Editing a nanobody against a secreted protein

The target was a secreted protein, or possibly one domain of it: MKKLVTGGLIAAGITLGLIGAPSASAEYMTICPSQVSAVVTANTSCGFADNVFRGFYGQPGWSPLVYSPATGKVYRMHCAPATTTNWGEAKRCWGIGYGGDLLVVYID

The starting binder was a nanobody (VHH): EVQLLESGGGLVQPGGSLRLSCAASGFNLEGYFMSWVRQAPGKGPEWVSGIVAAFGVTYYADSVQGRFTISRDNSKNTLYLQMNSLRAEDTAVYYCARNSSGDGDAIDPIRDIDSRGQGTLVTVSS

Backbone model:
Amino acid sequence: MKKLVTGGLIAAGITLGLIGAPSASAEYMTICPSQVSAVVTANTSCGFADNVFRGFYGQPGWSPLVYSPATGKVYRMHCAPATTTNWGEAKRCWGIGYGGDLLVVYID
Amino acid sequence: EVQLLESGGGLVQPGGSLRLSCAASGFNLEGYFMSWVRQAPGKGPEWVSGIVAAFGVTYYADSVQGRFTISRDNSKNTLYLQMNSLRAEDTAVYYCARNSSGDGDAIDPIRDIDSRGQGTLVTVSS
């Protein structure tokens, strides 16, 4: 099940009328079997996304340490509130992979 | 002086259990991500489990998930690994490791070790 999640707004500077440029990037998420996490980027797995869920709620603040079974590394994730179709208020969590790649998951 | 001292290894039959301990001194566990790493004869090191010691959040390698439990007692400054349903492939020297924080983005729990003990041998044999 893929969900469309609208990100931040990029306003077309002077352009008027209908701004044909998208006002925000859309992210498609795939809800994991646990139903409490979802993967976005190809370098994430449901094992990792579920660990982000557990890590977020087991640690204070919005930046949990989370282990990825797929990469074998521990990441400092950065989470913020985000609105989704299925969960209403959720958290979008992002991190930087060991090779510099963006990691993105959603958690409920 | 930072020291980690593992104990509790031994010879055990398949299906058996062991509990490893790691007494830490010279630092407080609470400040660190702490790991168990094992090395089987003739193989490279393998990360087994880790814990965010301040908060008790635990993670496991797929090979041990559901059989091993990492824990700590911050008042005793001691890390533990409860190993159940042991198999022959669990035979290894087990090391307690303090992971460095790195630059804050990611930790490679095998490469980013700033202190470890001398290890304790676990042999699983019938």

The site spanned a target helix carrying Asn51, Arg54, Gly55 and Gly58, the loop residues Gln59 and Pro60, strands including Leu65 to Tyr67 and Gly72 to Arg76, and nearby Ile96 and Tyr98. The binder's CDR2 lay against the helix, the loop and the first of those strands, while CDR3 ran along the second. Residues are numbered sequentially along each chain, not by an antibody scheme. All structures were predicted, and all outcomes were computed from them rather than measured. Each round edited the incumbent, the best design so far.

Round 1 changed valine 57 to leucine in CDR2 and came out behind in the prediction. Val57 had rested against the target's Gly58 and Gln59 at the end of the helix, whereas leucine met the target's Gly55 instead. Glycines leave a helix's backbone exposed, and the shorter valine probably fitted that shallow surface better.

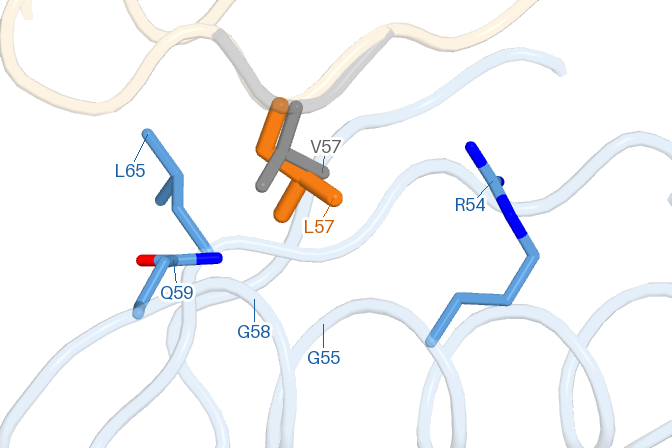
Valine 57 to leucine, with the old side chain in gray, the new one in orange, and target residues including Gly55, Gly58 and Gln59 in blue. Dashes in these pictures mark polar contacts in a single prediction; some don't hold up in repeat predictions, and the text doesn't count them.

Round 2 combined glycine 104 to proline with aspartate 108 to leucine, both in CDR3, and the prediction put the pair behind. Proline only grazed the target's Arg76, where glycine had made no lasting contact. Leucine gave up the aspartate's salt bridge to the target's Lys73 and its packing against Tyr98, and the binder's Tyr59 stopped packing against the target's Leu65. The lost charge pair was a likely cause, though the edits were not separated.

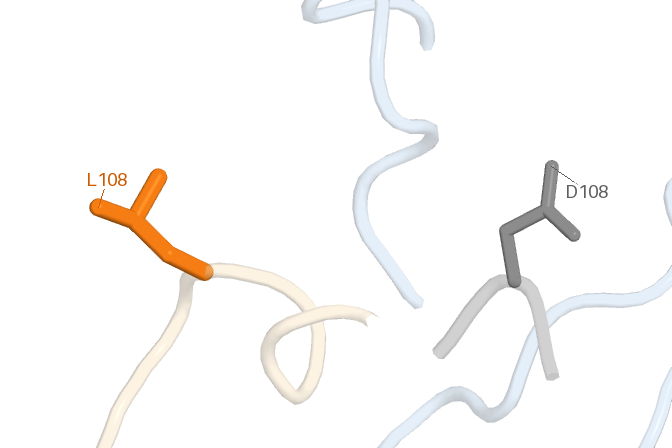
Aspartate 108 to leucine, with the old binder laid onto the new pose and no target residue near enough to draw.

In round 3, valine 52 to alanine together with glycine 104 to isoleucine came out behind. Shortening the CDR2 side chain removed its contact with the target's Gln59, and isoleucine merely brushed Arg76. Neighbours adjusted too: the binder's Val57 traded the target's Gln59 for Gly55, and the target's Leu65 met the binder's Ile107 in place of the Tyr59 ring. Neither edit could be blamed alone.

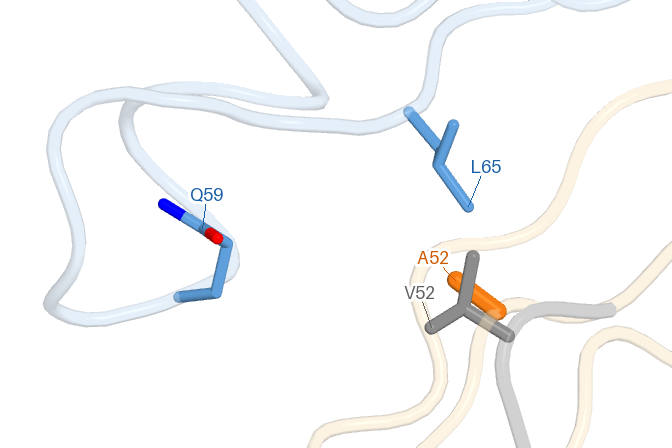
Valine 52 to alanine beside the target's Gln59 and Leu65.

Aspartate 108 to glutamine, in round 4, came out far behind in the prediction. Glutamine still lay against the target's Lys73 and Tyr98 and hydrogen-bonded to the latter, and the binder's Pro109 gained contact with the target's Val74. The salt bridge was gone, however, suggesting that a neutral amide could not replace a negative charge beside this lysine.

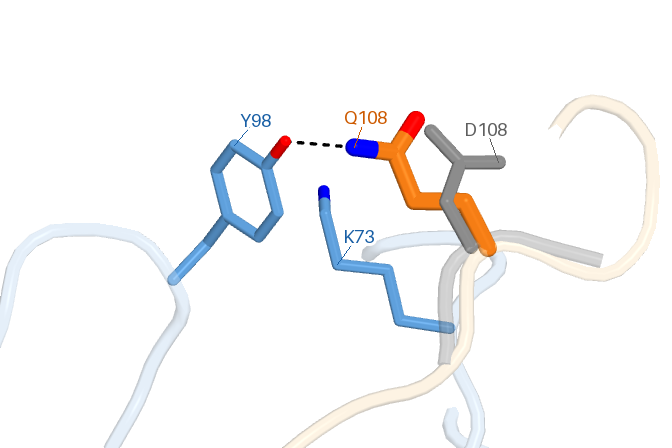
Aspartate 108 to glutamine with the target's Lys73 and Tyr98.

Round 5 changed aspartate 105 to leucine in CDR3 and came out ahead in the prediction. The main-chain hydrogen bond to the target's Arg76 remained, and the new side chain reached the target's Ile96, a hydrophobic partner plausibly better suited to leucine than to a carboxylate. The binder's Asp103 also settled against the target's Tyr98. This design became the incumbent.

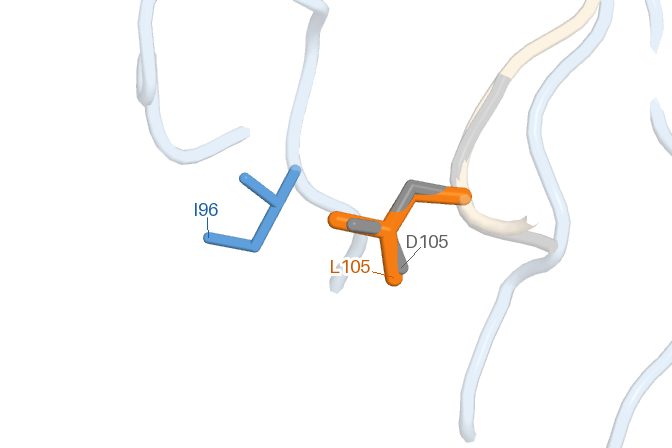
Aspartate 105 to leucine beside the target's Ile96.

With phenylalanine 33 to methionine in CDR1, round 6 fell far behind the new incumbent. Both side chains touched the target's Val74, but the target's Tyr98 lost its packing with the binder's Asp103 and its hydrogen bonds with the backbones of Ala106 and Asp108. The rigid ring may have helped hold CDR3 in place in a way that flexible methionine could not.

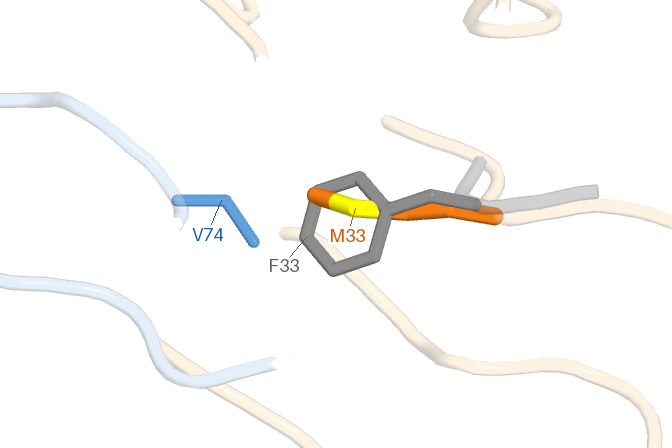
Phenylalanine 33 to methionine next to the target's Val74.

Round 7 paired glycine 102 to valine with isoleucine 107 to phenylalanine, and these CDR3 edits came out ahead in the prediction. Glycine had only skimmed the target's Tyr98, while valine packed against Leu65. Phenylalanine kept the main-chain hydrogen bond to the target's Val74 and added packing on that residue. The binder's Pro109 gained the target's Lys73 and Val74, although the binder's Asp103 and Ala106 lost their links to Tyr98. Better coverage of hydrophobic strand residues probably helped, but the credit belonged to the pair. Both edits joined Leu105 in the incumbent.

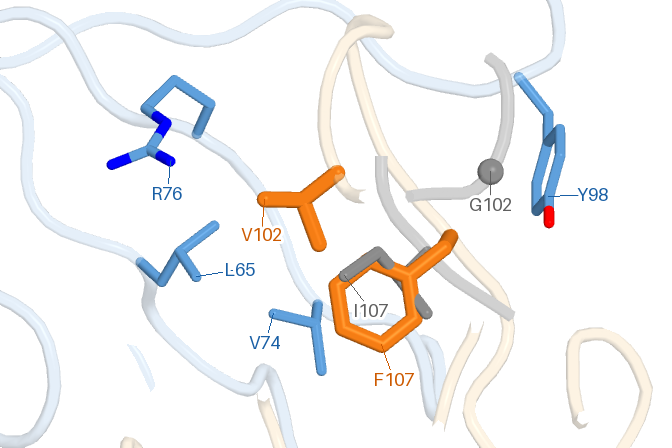
Isoleucine 107 to phenylalanine and glycine 102 to valine among the target's Leu65, Val74, Arg76 and Tyr98.

The prediction placed round 8, valine 57 to threonine, behind. Threonine has nearly the shape of valine but carries a hydroxyl in place of a methyl. It hydrogen-bonded to the backbone of the target's Gly58 and gave up the packing on Gly58 and Gln59. As with leucine earlier, losing that close nonpolar fit seemed to cost more than the new contact returned.

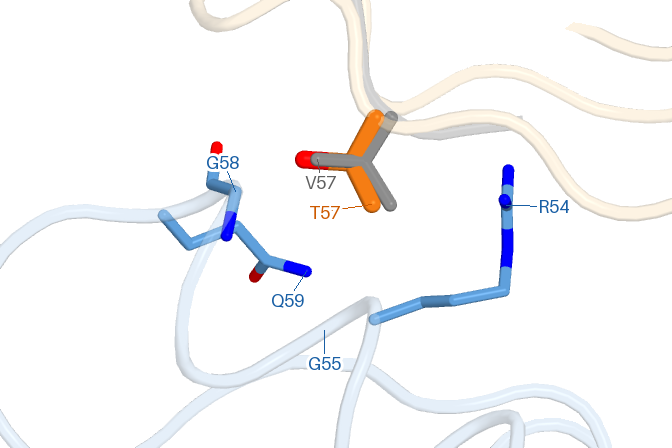
Valine 57 to threonine with the target's Arg54, Gly55, Gly58 and Gln59.

Round 9, phenylalanine 107 to asparagine, came out far behind. Phenylalanine had engaged the target's Val74 through both backbone and packing. With asparagine the binder could not be placed reliably, so no new contacts could be read. A small polar residue presumably suited this spot less well than either isoleucine or phenylalanine.

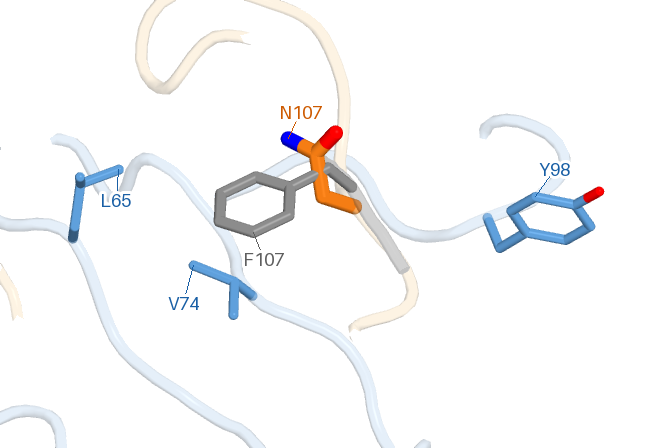
Phenylalanine 107 to asparagine with the target's Leu65, Val74 and Tyr98.

Round 10 returned valine 102 to glycine and changed leucine 105 to threonine, finishing behind in the prediction. Glycine lost the target's Leu65, and threonine kept the main-chain bond to Arg76 but no longer reached Ile96. Either loss of hydrophobic contact could have contributed.

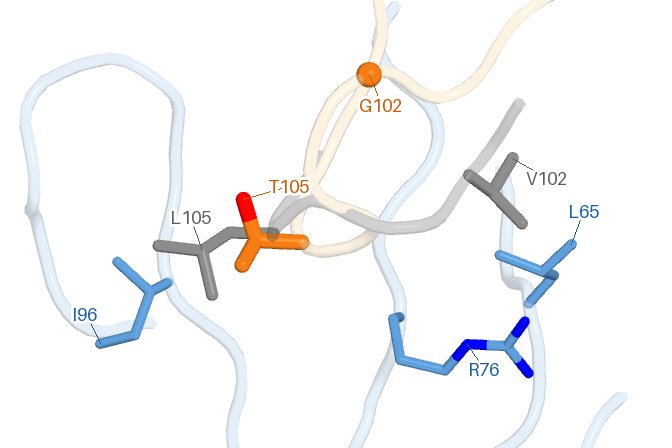
Leucine 105 to threonine and valine 102 to glycine near the target's Leu65, Arg76 and Ile96.

In round 11, phenylalanine 55 to tyrosine plus leucine 105 to aspartate came out about level, and the incumbent stayed. Tyrosine in CDR2 covered the target's Gln59 and Pro60 as phenylalanine had. Aspartate lost the packing on the target's Ile96 and the main-chain bond to Arg76, keeping only faint contact with Leu65 and Arg76, and the binder's Thr58 lost its bond to the target's Arg54. However, the backbones of the binder's Val102 and Gly104 now bonded to Arg76, which may have compensated.

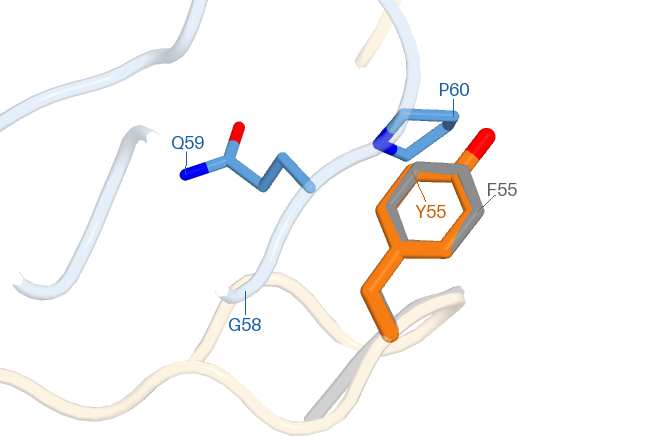
Phenylalanine 55 to tyrosine beside the target's Gly58, Gln59 and Pro60.

Tyrosine 59 to valine left round 12 far behind in the prediction. This CDR2 tyrosine had bridged helix and strand, lying against the target's Asn51, Leu65, Val66 and Tyr67 and hydrogen-bonding to the Leu65 backbone. Valine has neither the reach nor the hydroxyl, which probably explained why no dependable binding arrangement emerged.

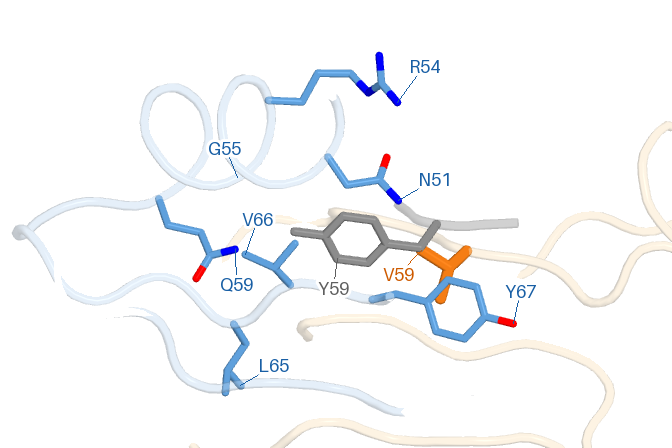
Tyrosine 59 to valine amid target residues including Asn51, Leu65, Val66 and Tyr67.

Round 13 changed aspartate 108 to glycine and came out far behind. The salt bridge to the target's Lys73 and the backbone bond to Tyr98 disappeared, and the binder shifted, leaving glycine just within reach of the target's Leu102. The binder's Thr58, Tyr59 and Leu105 lost interactions with the target's Arg54, Leu65 and Arg76, respectively. The aspartate thus appeared to help position the whole interface.

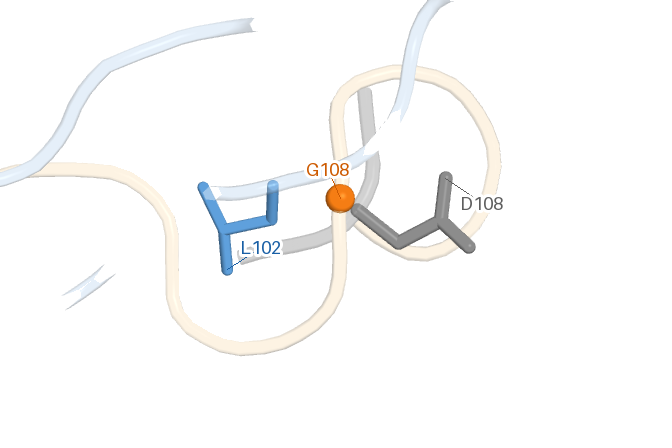
Aspartate 108 to glycine near the target's Leu102, with the old binder laid onto the new pose.

Round 14 tried phenylalanine 33 to methionine again, now alongside Val102 and Phe107, and it came out behind. Contact with the target's Val74 survived, but the binder's Leu105 lost both its main-chain bond to the target's Arg76 and its packing on Ile96. The losses again fell in CDR3, consistent with a supporting role for the ring.

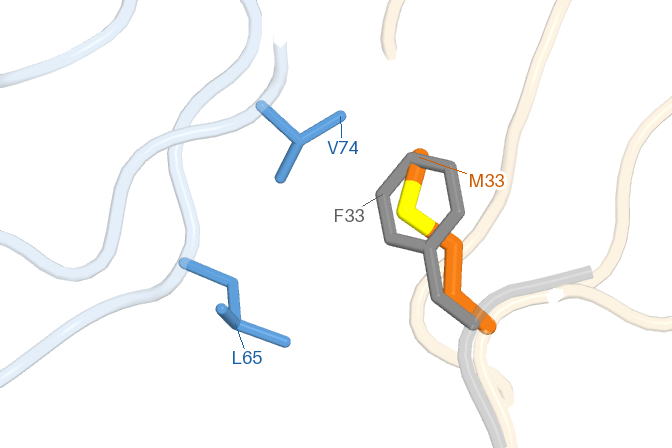
Phenylalanine 33 to methionine with the target's Leu65 and Val74.

Together, tyrosine 59 to tryptophan and aspartate 108 to serine put round 15 far behind in the prediction. The larger ring kept the target's Asn51, Val66 and Tyr67 and added Arg54 and Gly55, but lost both packing and hydrogen bond at Leu65, which the binder's Val52 now touched. Serine made no salt bridge and hardly reached the target's Gly72 and Lys73. Given the earlier edits at position 108, serine might have explained the drop, leaving tryptophan's own effect uncertain.

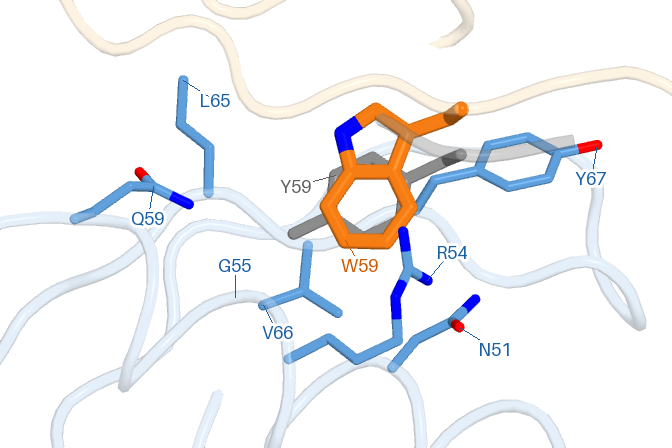
Tyrosine 59 to tryptophan among target residues including Asn51, Arg54, Gly55, Leu65 and Tyr67.

Round 16, aspartate 112 to leucine in CDR3, came out behind. Aspartate had hydrogen-bonded to the target's Tyr98, which a leucine side chain cannot do, and leucine found no stable partner. The target's Arg76 switched from the backbone of the binder's Leu105 to those of Val102 and Gly104, and Leu105 left the target's Ile96. The polar link to Tyr98 may have steadied the loop.

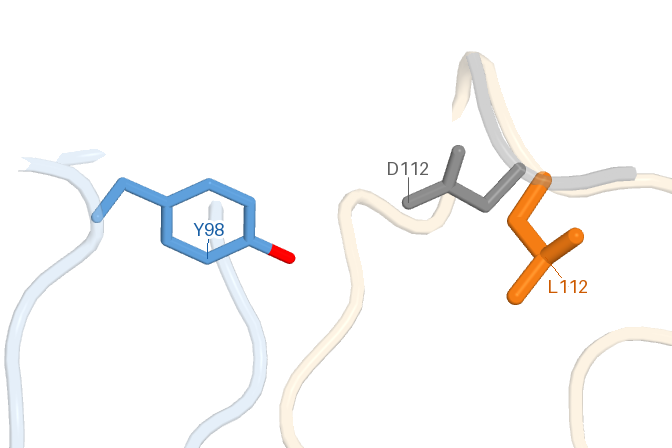
Aspartate 112 to leucine beside the target's Tyr98.

When round 17 changed proline 109 to leucine in CDR3, the design came out behind in the prediction. Leucine kept the target's Val74, lost Lys73, and added packing on Tyr67 and Gly72 and a main-chain bond to Gly72. These contacts did not readily explain the result, though proline's stiffening of the loop may have mattered.

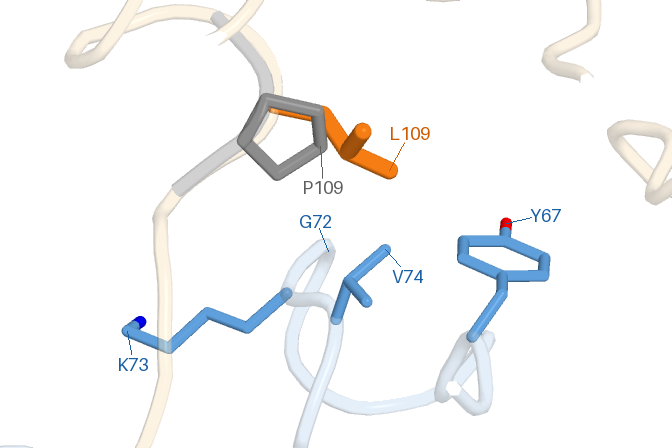
Proline 109 to leucine with the target's Tyr67, Gly72, Lys73 and Val74.

Round 18 combined threonine 58 to glutamate with valine 102 to tyrosine and came out roughly even, so neither edit was kept. CDR2 position 58 bonded to the target's Arg54 through its backbone, which glutamate preserved. Tyrosine covered the target's Leu65 as valine had and added a backbone bond to Arg76, with no evident net benefit for the pair.

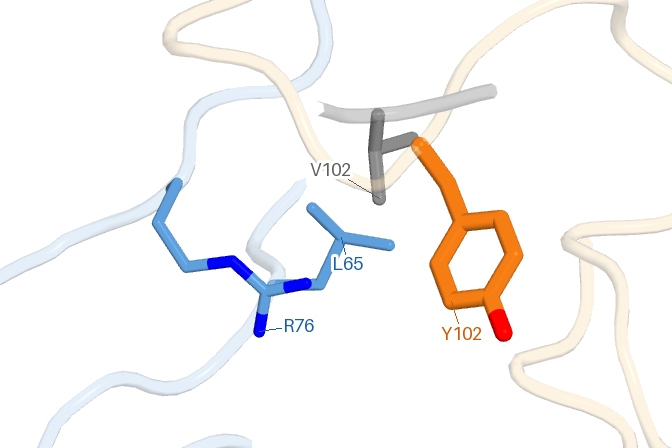
Valine 102 to tyrosine next to the target's Leu65 and Arg76.

The best design was the incumbent from round 7, carrying glycine 102 to valine, aspartate 105 to leucine and isoleucine 107 to phenylalanine. It came out far ahead of the start in the prediction, with a confidently modelled interface.

Its sequence was: EVQLLESGGGLVQPGGSLRLSCAASGFNLEGYFMSWVRQAPGKGPEWVSGIVAAFGVTYYADSVQGRFTISRDNSKNTLYLQMNSLRAEDTAVYYCARNSSVDGLAFDPIRDIDSRGQGTLVTVSS

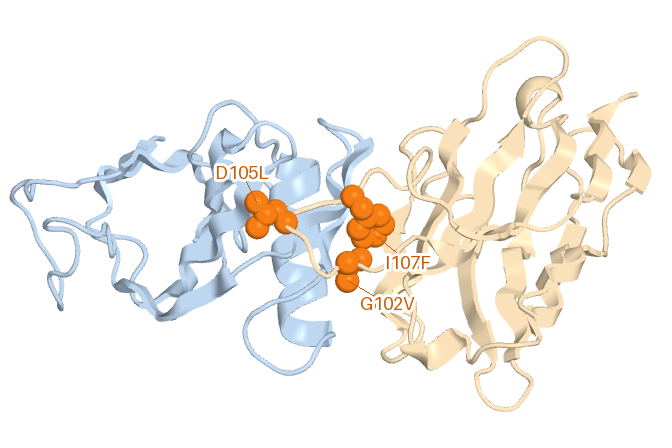
The whole final complex, with the target in pale blue, the binder in pale orange and the side chains that differ from the start as orange spheres.

Against this target, the predictions favored a binder anchored by Tyr59 between helix and strand, by a negatively charged Asp108 beside the target's Lys73, and by a large hydrophobic residue at 107 on the target's Val74. The gains came with nonpolar CDR3 side chains at 102, 105 and 107 that covered the target's Leu65, Ile96 and Val74 while preserving main-chain pairing with the strand. The predictions also preferred the binder's aromatic Phe33, compact Val57, rigid Pro109 and hydrogen-bonding Asp112. Tyrosine at 55 with aspartate at 105, and glutamate at 58 with tyrosine at 102, were tolerated as pairs. The edits to avoid for predicted binding were those that removed the charge at 108, took away the ring at 33 or 59, or made 107 small and polar.